# Substitutions in a minibinder against an ASCH domain protein

The target was an ASCH domain-containing protein from the Terrabacteria group, and the sequence used may represent just one of its domains. Its binding site consisted mostly of loops, with parts of several strands, and mixed basic, polar and hydrophobic side chains.

Target sequence: MKVLTIKEPWASLIINGYKEYEFRSFKTNYRGKILIHAGLTLEKNNAIKFNNYNLDYGKGEIIGEAYITDCILVDDEFENKLYNIDPLVYGKSEHSRIYAWKLEHVIKYNKRISCKGKLGLWNFDIDN

Starting binder, 65 residues: MSKEVSEEELEEVEDELDELADPIQKLIEKGEEKGEPVTLFYVEVKGITYRVEVDADDNESVEKV

The binder's first helix ran across the site, from the target's L40 and K116 past R24 to F26 and K27, while its third strand lay near the target's T28 and L119. All structures and changes in binding were computed predictions, unconfirmed by measurement. Each step altered the template, meaning the best design up to that point.

## Step 1: I24→R

The binder's I24, in the first helix, packed against the target's F26. Replacing it with arginine was predicted to reduce binding sharply. The variant could not be placed on the target with confidence, so its contacts were unknown. A charged side chain was probably a poor substitute for a compact hydrocarbon beside an aromatic ring. The template was unchanged.

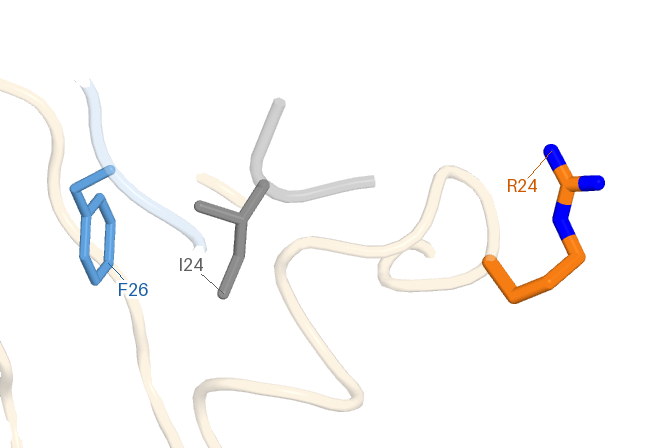
I24→R near the target's F26, overlaid on the template's pose, with the old side chain gray, the new one orange and target residues blue. These views use one predicted model apiece and draw its polar contacts as dashes; the description keeps to bonds found in a majority of the models.

## Step 2: N59→D

N59, in the binder's third strand, only grazed the target's K2, L121 and N123. Aspartate there was expected to make the binder less potent than the template. No reliable pose emerged, and such faint original contacts did not explain the loss. Asparagine stayed.

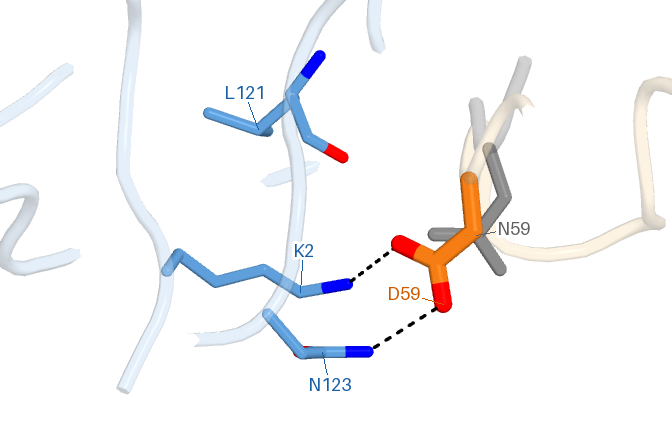
N59→D with the target's K2, L121 and N123.

## Step 3: E14→L

The binder's helical E14 formed a salt bridge with the target's R24 and rested against L119. In the prediction, leucine made it bind far worse, and the complex was too uncertain to interpret. Leucine could in principle pack on L119 but could not pair with arginine, which suggested that the charge mattered. The substitution was dropped.

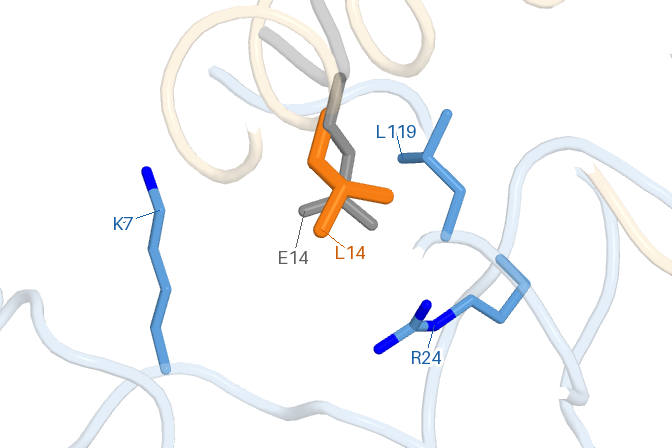
E14→L with the target's K7, R24 and L119.

## Step 4: E7→I

Near the start of the helix, the binder's E7 lay against the target's L40, K116 and G117 and hydrogen-bonded to the G117 backbone. The isoleucine variant was predicted to bind much more weakly. Its position on the target was unresolved, but isoleucine's side chain cannot accept a hydrogen bond, so a lost anchor was a plausible cause. Glutamate was retained.

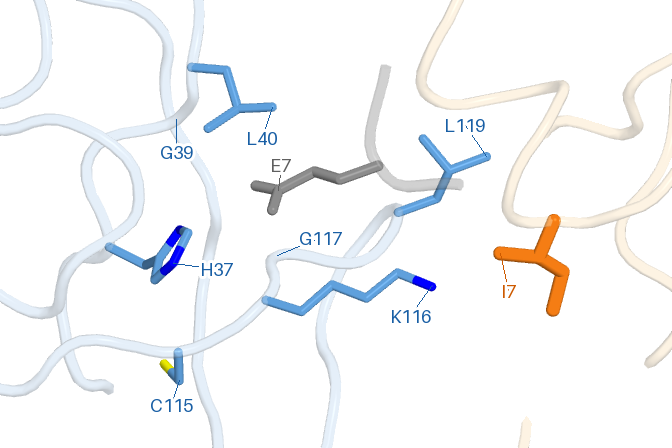
E7→I overlaid on the template's pose, near the target's L40, K116 and G117.

## Step 5: S6→T

S6, in the loop before the binder's helix, made only glancing contact with the target's K116. The predicted effect of threonine on binding was negligible. It brushed K116 just as lightly, so the extra methyl group apparently found little to do. The template kept serine.

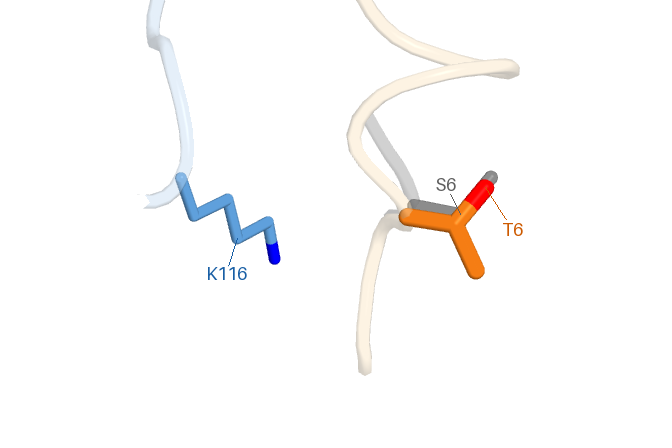
S6→T beside the target's K116.

## Step 6: E32→P

At the helix's far end, the binder's E32 made a salt bridge with the target's K27. Proline was expected to leave the binder far less potent. No dependable pose was found. Proline removes the charge and also lacks the backbone NH that a helix uses, so either effect might have been responsible. It was not carried forward.

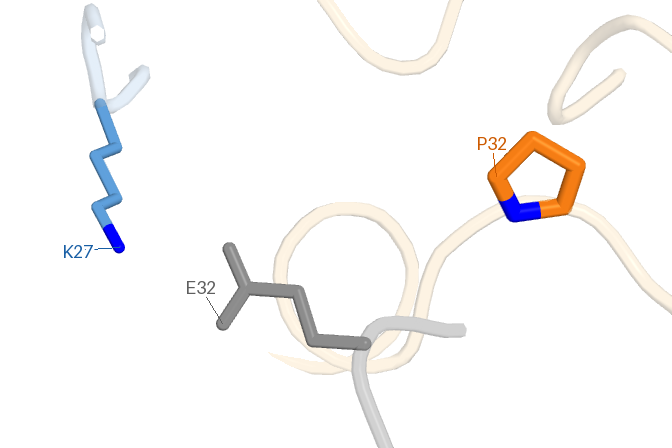
E32→P overlaid on the template's pose, near the target's K27.

## Step 7: E60→M

E60, in the binder's third strand, packed against the target's L119. Methionine made the binder a much better partner in the prediction. M60 contacted the target's F26, L119 and G120, and its backbone hydrogen-bonded to that of L121. Elsewhere, the binder's D18 gained contact with the target's S96.

A flexible, nonpolar side chain probably suited this hydrophobic patch better than a carboxylate, which is costly to take out of water, and it may have let the strand settle closer. This variant became the template.

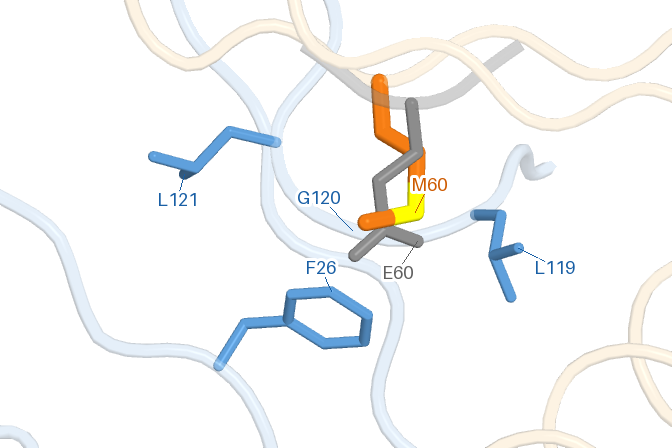
E60→M with the target's F26, L119, G120 and L121.

## Step 8: D18→M

Midway along the helix, the binder's D18 hydrogen-bonded to the target's S25 and H95 and touched S96. The methionine variant was predicted to bind worse. M18 packed against the target's R24, S25, H95 and I98. The binder's D22 also gained a hydrogen bond to the target's S96, while its Q25 contacted the target's R97 and its E29 formed a salt bridge there.

These additions apparently did not repay the hydrogen bonds that aspartate had made in a polar setting. The template kept D18.

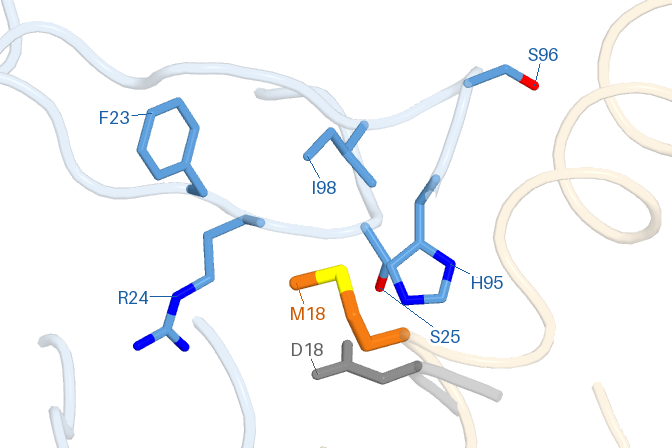
D18→M among the target's R24, S25, H95 and I98.

## Step 9: L17→D

The binder's L17, also in the helix, leaned on the target's F26. Aspartate was predicted to cut binding severely, and the variant had no trustworthy pose. It likely sacrificed hydrophobic packing while pushing a charge against the ring. Leucine remained.

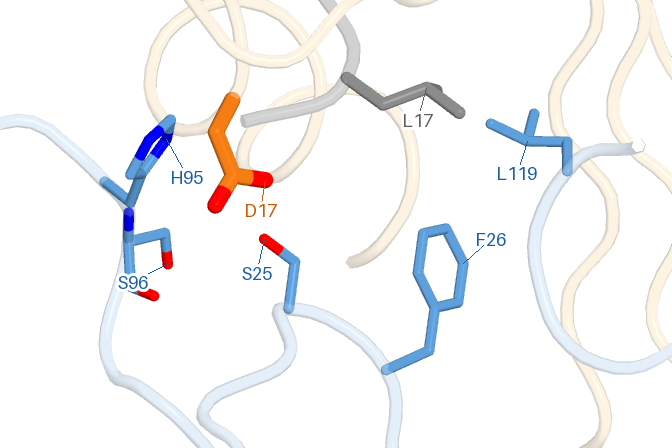
L17→D overlaid on the template's pose, near the target's S25, F26 and L119.

## Step 10: L10→Y

L10, early in the binder's helix, packed against the target's K118. Tyrosine was expected to make the binder more potent. Y10 touched the target's K116, K118 and L119, although the binder's D18 lost its contact with the target's S96.

The broad ring probably covered more of this loop, where lysines offer long hydrocarbon stems as packing surfaces. The new template carried both E60→M and L10→Y.

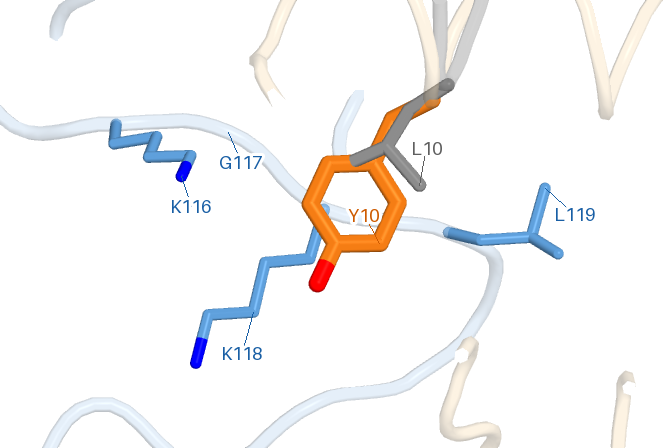
L10→Y against the target's K116, G117, K118 and L119.

## Step 11: D58→G

D58, in the binder's third strand, hydrogen-bonded to the target's T28 and to the backbones of N29 and Y30. With glycine, the computed binding was about the same. G58 made a backbone hydrogen bond to the target's L121. The binder's A56 bonded to the target's N29, and its D57 bonded to T28 and Y30 while releasing K2.

The neighboring residues seemed to take over aspartate's partners, compensating for the missing side chain. The template stood unchanged.

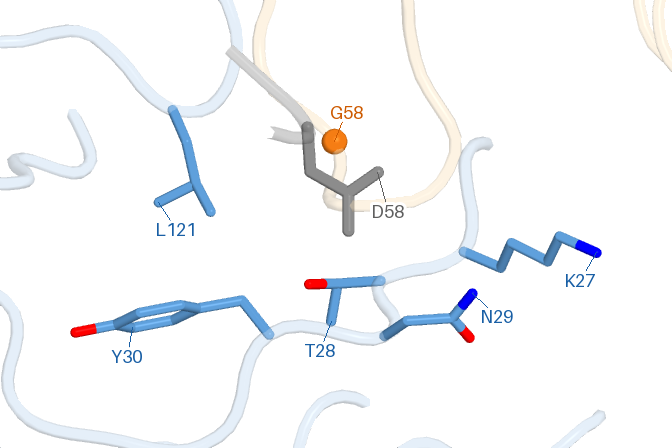
D58→G with the target's T28, N29, Y30 and L121.

## Step 12: I28→H

The binder's I28 sat one helical turn beyond I24 and also packed on the target's F26. The histidine variant was predicted to bind far worse. Its pose was uncertain, but a polar, flat ring probably could not reproduce isoleucine's hydrophobic fit. The substitution was discarded.

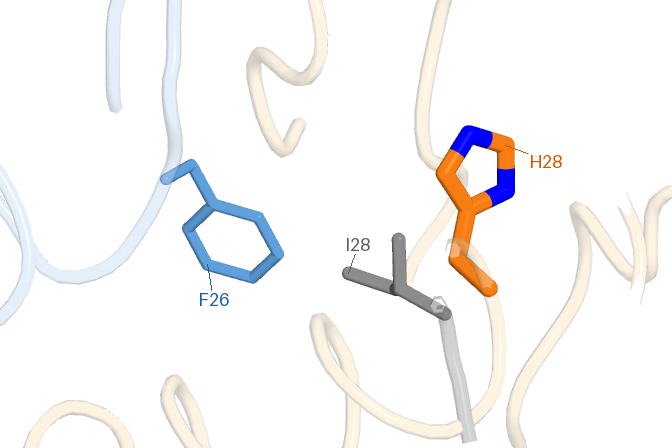
I28→H overlaid on the template's pose, beside the target's F26.

## Step 13: D57→E

D57, in a binder loop, used its backbone to hydrogen-bond to the target's K2. Glutamate was predicted to make essentially no difference to binding. E57 kept the same bond, which presumably cared little about side-chain length. The template kept aspartate.

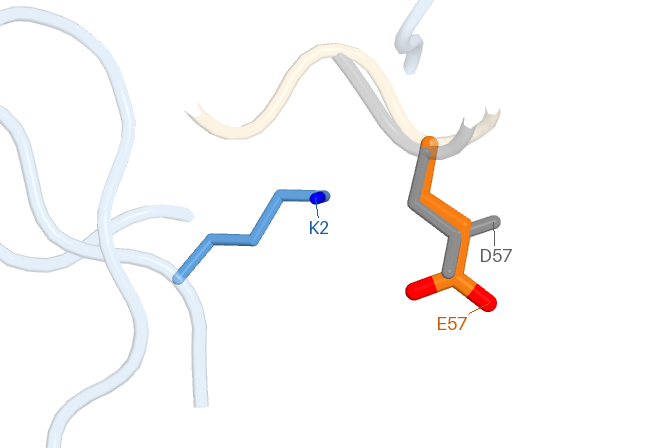
D57→E beside the target's K2.

## Step 14: N59→E

In the current template, the strand residue N59 hydrogen-bonded to the target's K2. Glutamate was expected to lower the binder's potency. E59 formed a salt bridge with K2, so the contacts alone did not account for the decline. Together with N59→D, this suggested that negative charge was unwelcome here despite the nearby lysine. N59 was retained.

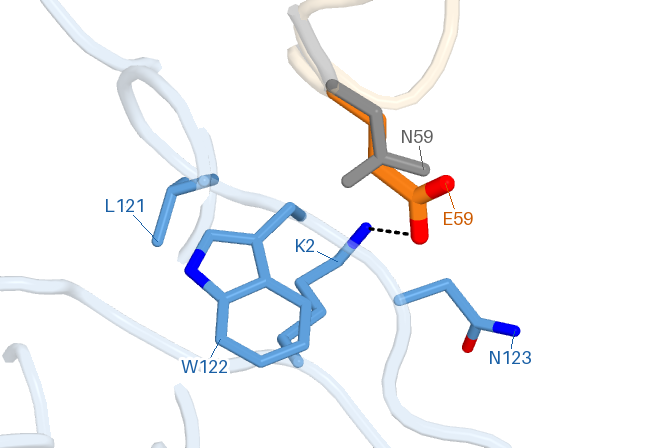
N59→E with the target's K2, L121, W122 and N123.

## Step 15: A21→W

The binder's helical A21 lay just within reach of the target's S25, S96 and I98. Tryptophan made it bind much worse in the prediction, and no convincing complex was obtained. The light contacts may have concealed a narrow gap with no room for a large ring. Alanine stayed.

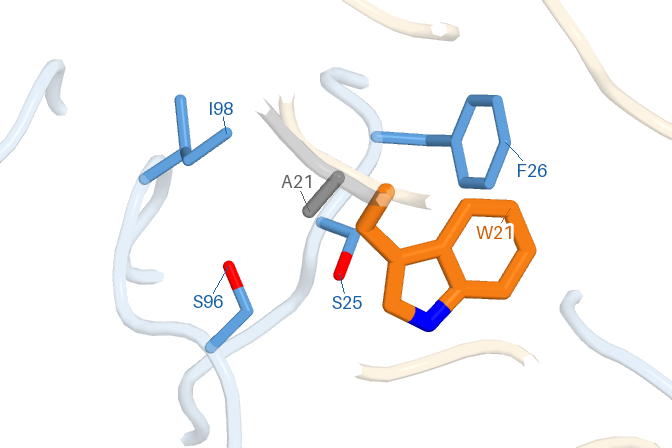
A21→W overlaid on the template's pose, near the target's S25, F26, S96 and I98.

## Step 16: S6→T

This loop substitution was tried again, now alongside Y10 and M60, with the binder's S6 still skimming the target's K116. The variant was predicted to bind about equally well. T6 remained marginal to the interface. The binder's distant D18 gained contacts with the target's H95 and S96, with no evident benefit. The template did not change.

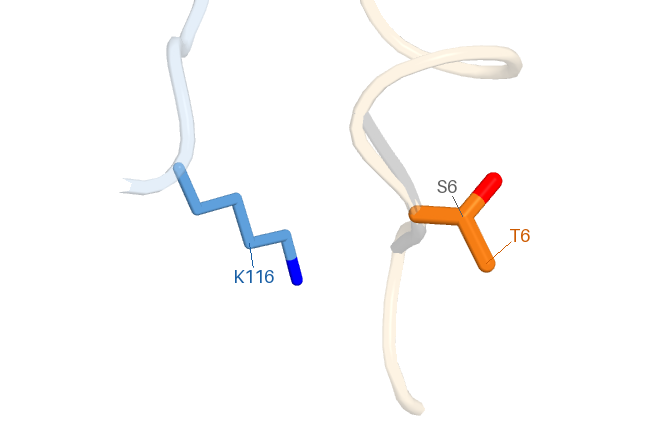
S6→T next to the target's K116.

## Step 17: E11→K

The binder's helical E11 packed against the target's L40 and hydrogen-bonded to its backbone and to T41. Lysine was predicted to weaken binding greatly, and the pose was left in doubt. Lysine could not replace glutamate as a hydrogen-bond acceptor, and it may also have been repelled by the target's nearby K7. E11 was kept.

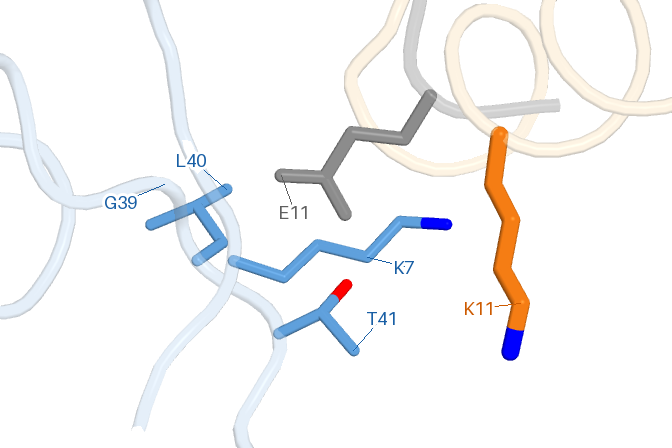
E11→K with the target's K7, G39, L40 and T41.

## Step 18: A21→L

Leucine next replaced the helical A21, which had scarcely met the target's S25, S96 and I98. The binder was expected to be far less potent. This variant could not be positioned reliably either. Since leucine is much smaller than tryptophan, the two results suggested very little spare room here. The template kept alanine.

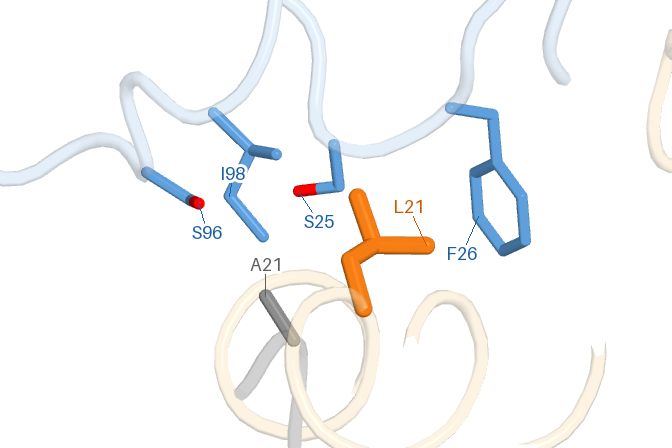
A21→L overlaid on the template's pose, near the target's S25, F26, S96 and I98.

## The final design: L10→Y + E60→M

The best design was the template from step 10. It had a confidently modelled interface and was predicted to bind far better than the starting binder.

Final sequence: MSKEVSEEEYEEVEDELDELADPIQKLIEKGEEKGEPVTLFYVEVKGITYRVEVDADDNMSVEKV

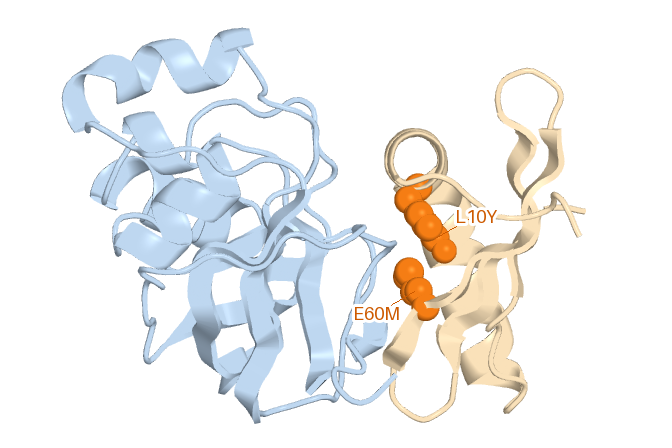
The final complex, with the target pale blue, the binder pale orange and the side chains of L10→Y + E60→M as orange spheres.

## What this target wanted from a binder

The predictions favored hydrophobic cover over the target's F26 and L119. The binder's L17, I24 and I28 supplied it around F26, and methionine at position 60 reached both residues, giving the largest predicted gain. Tyrosine at position 10 extended the packing along the target's K116 to L119 loop.

Around this patch, the predictions favored acidic side chains with specific partners. The binder's E7 bonded to the target's G117, E11 to L40 and T41, E14 to R24 and D18 to S25. Its E32 may also have mattered, though proline was an ambiguous test. Binder positions 6, 57 and 58 tolerated the substitutions tried.

The predictions argued against polar or charged groups at binder positions 17, 24 and 28, loss of the acidic anchors, proline at 32, bulk at 21 and negative charge at 59. Extra contacts or a new salt bridge did not by themselves improve predicted binding, which appeared to depend on each side chain suiting its own part of the surface.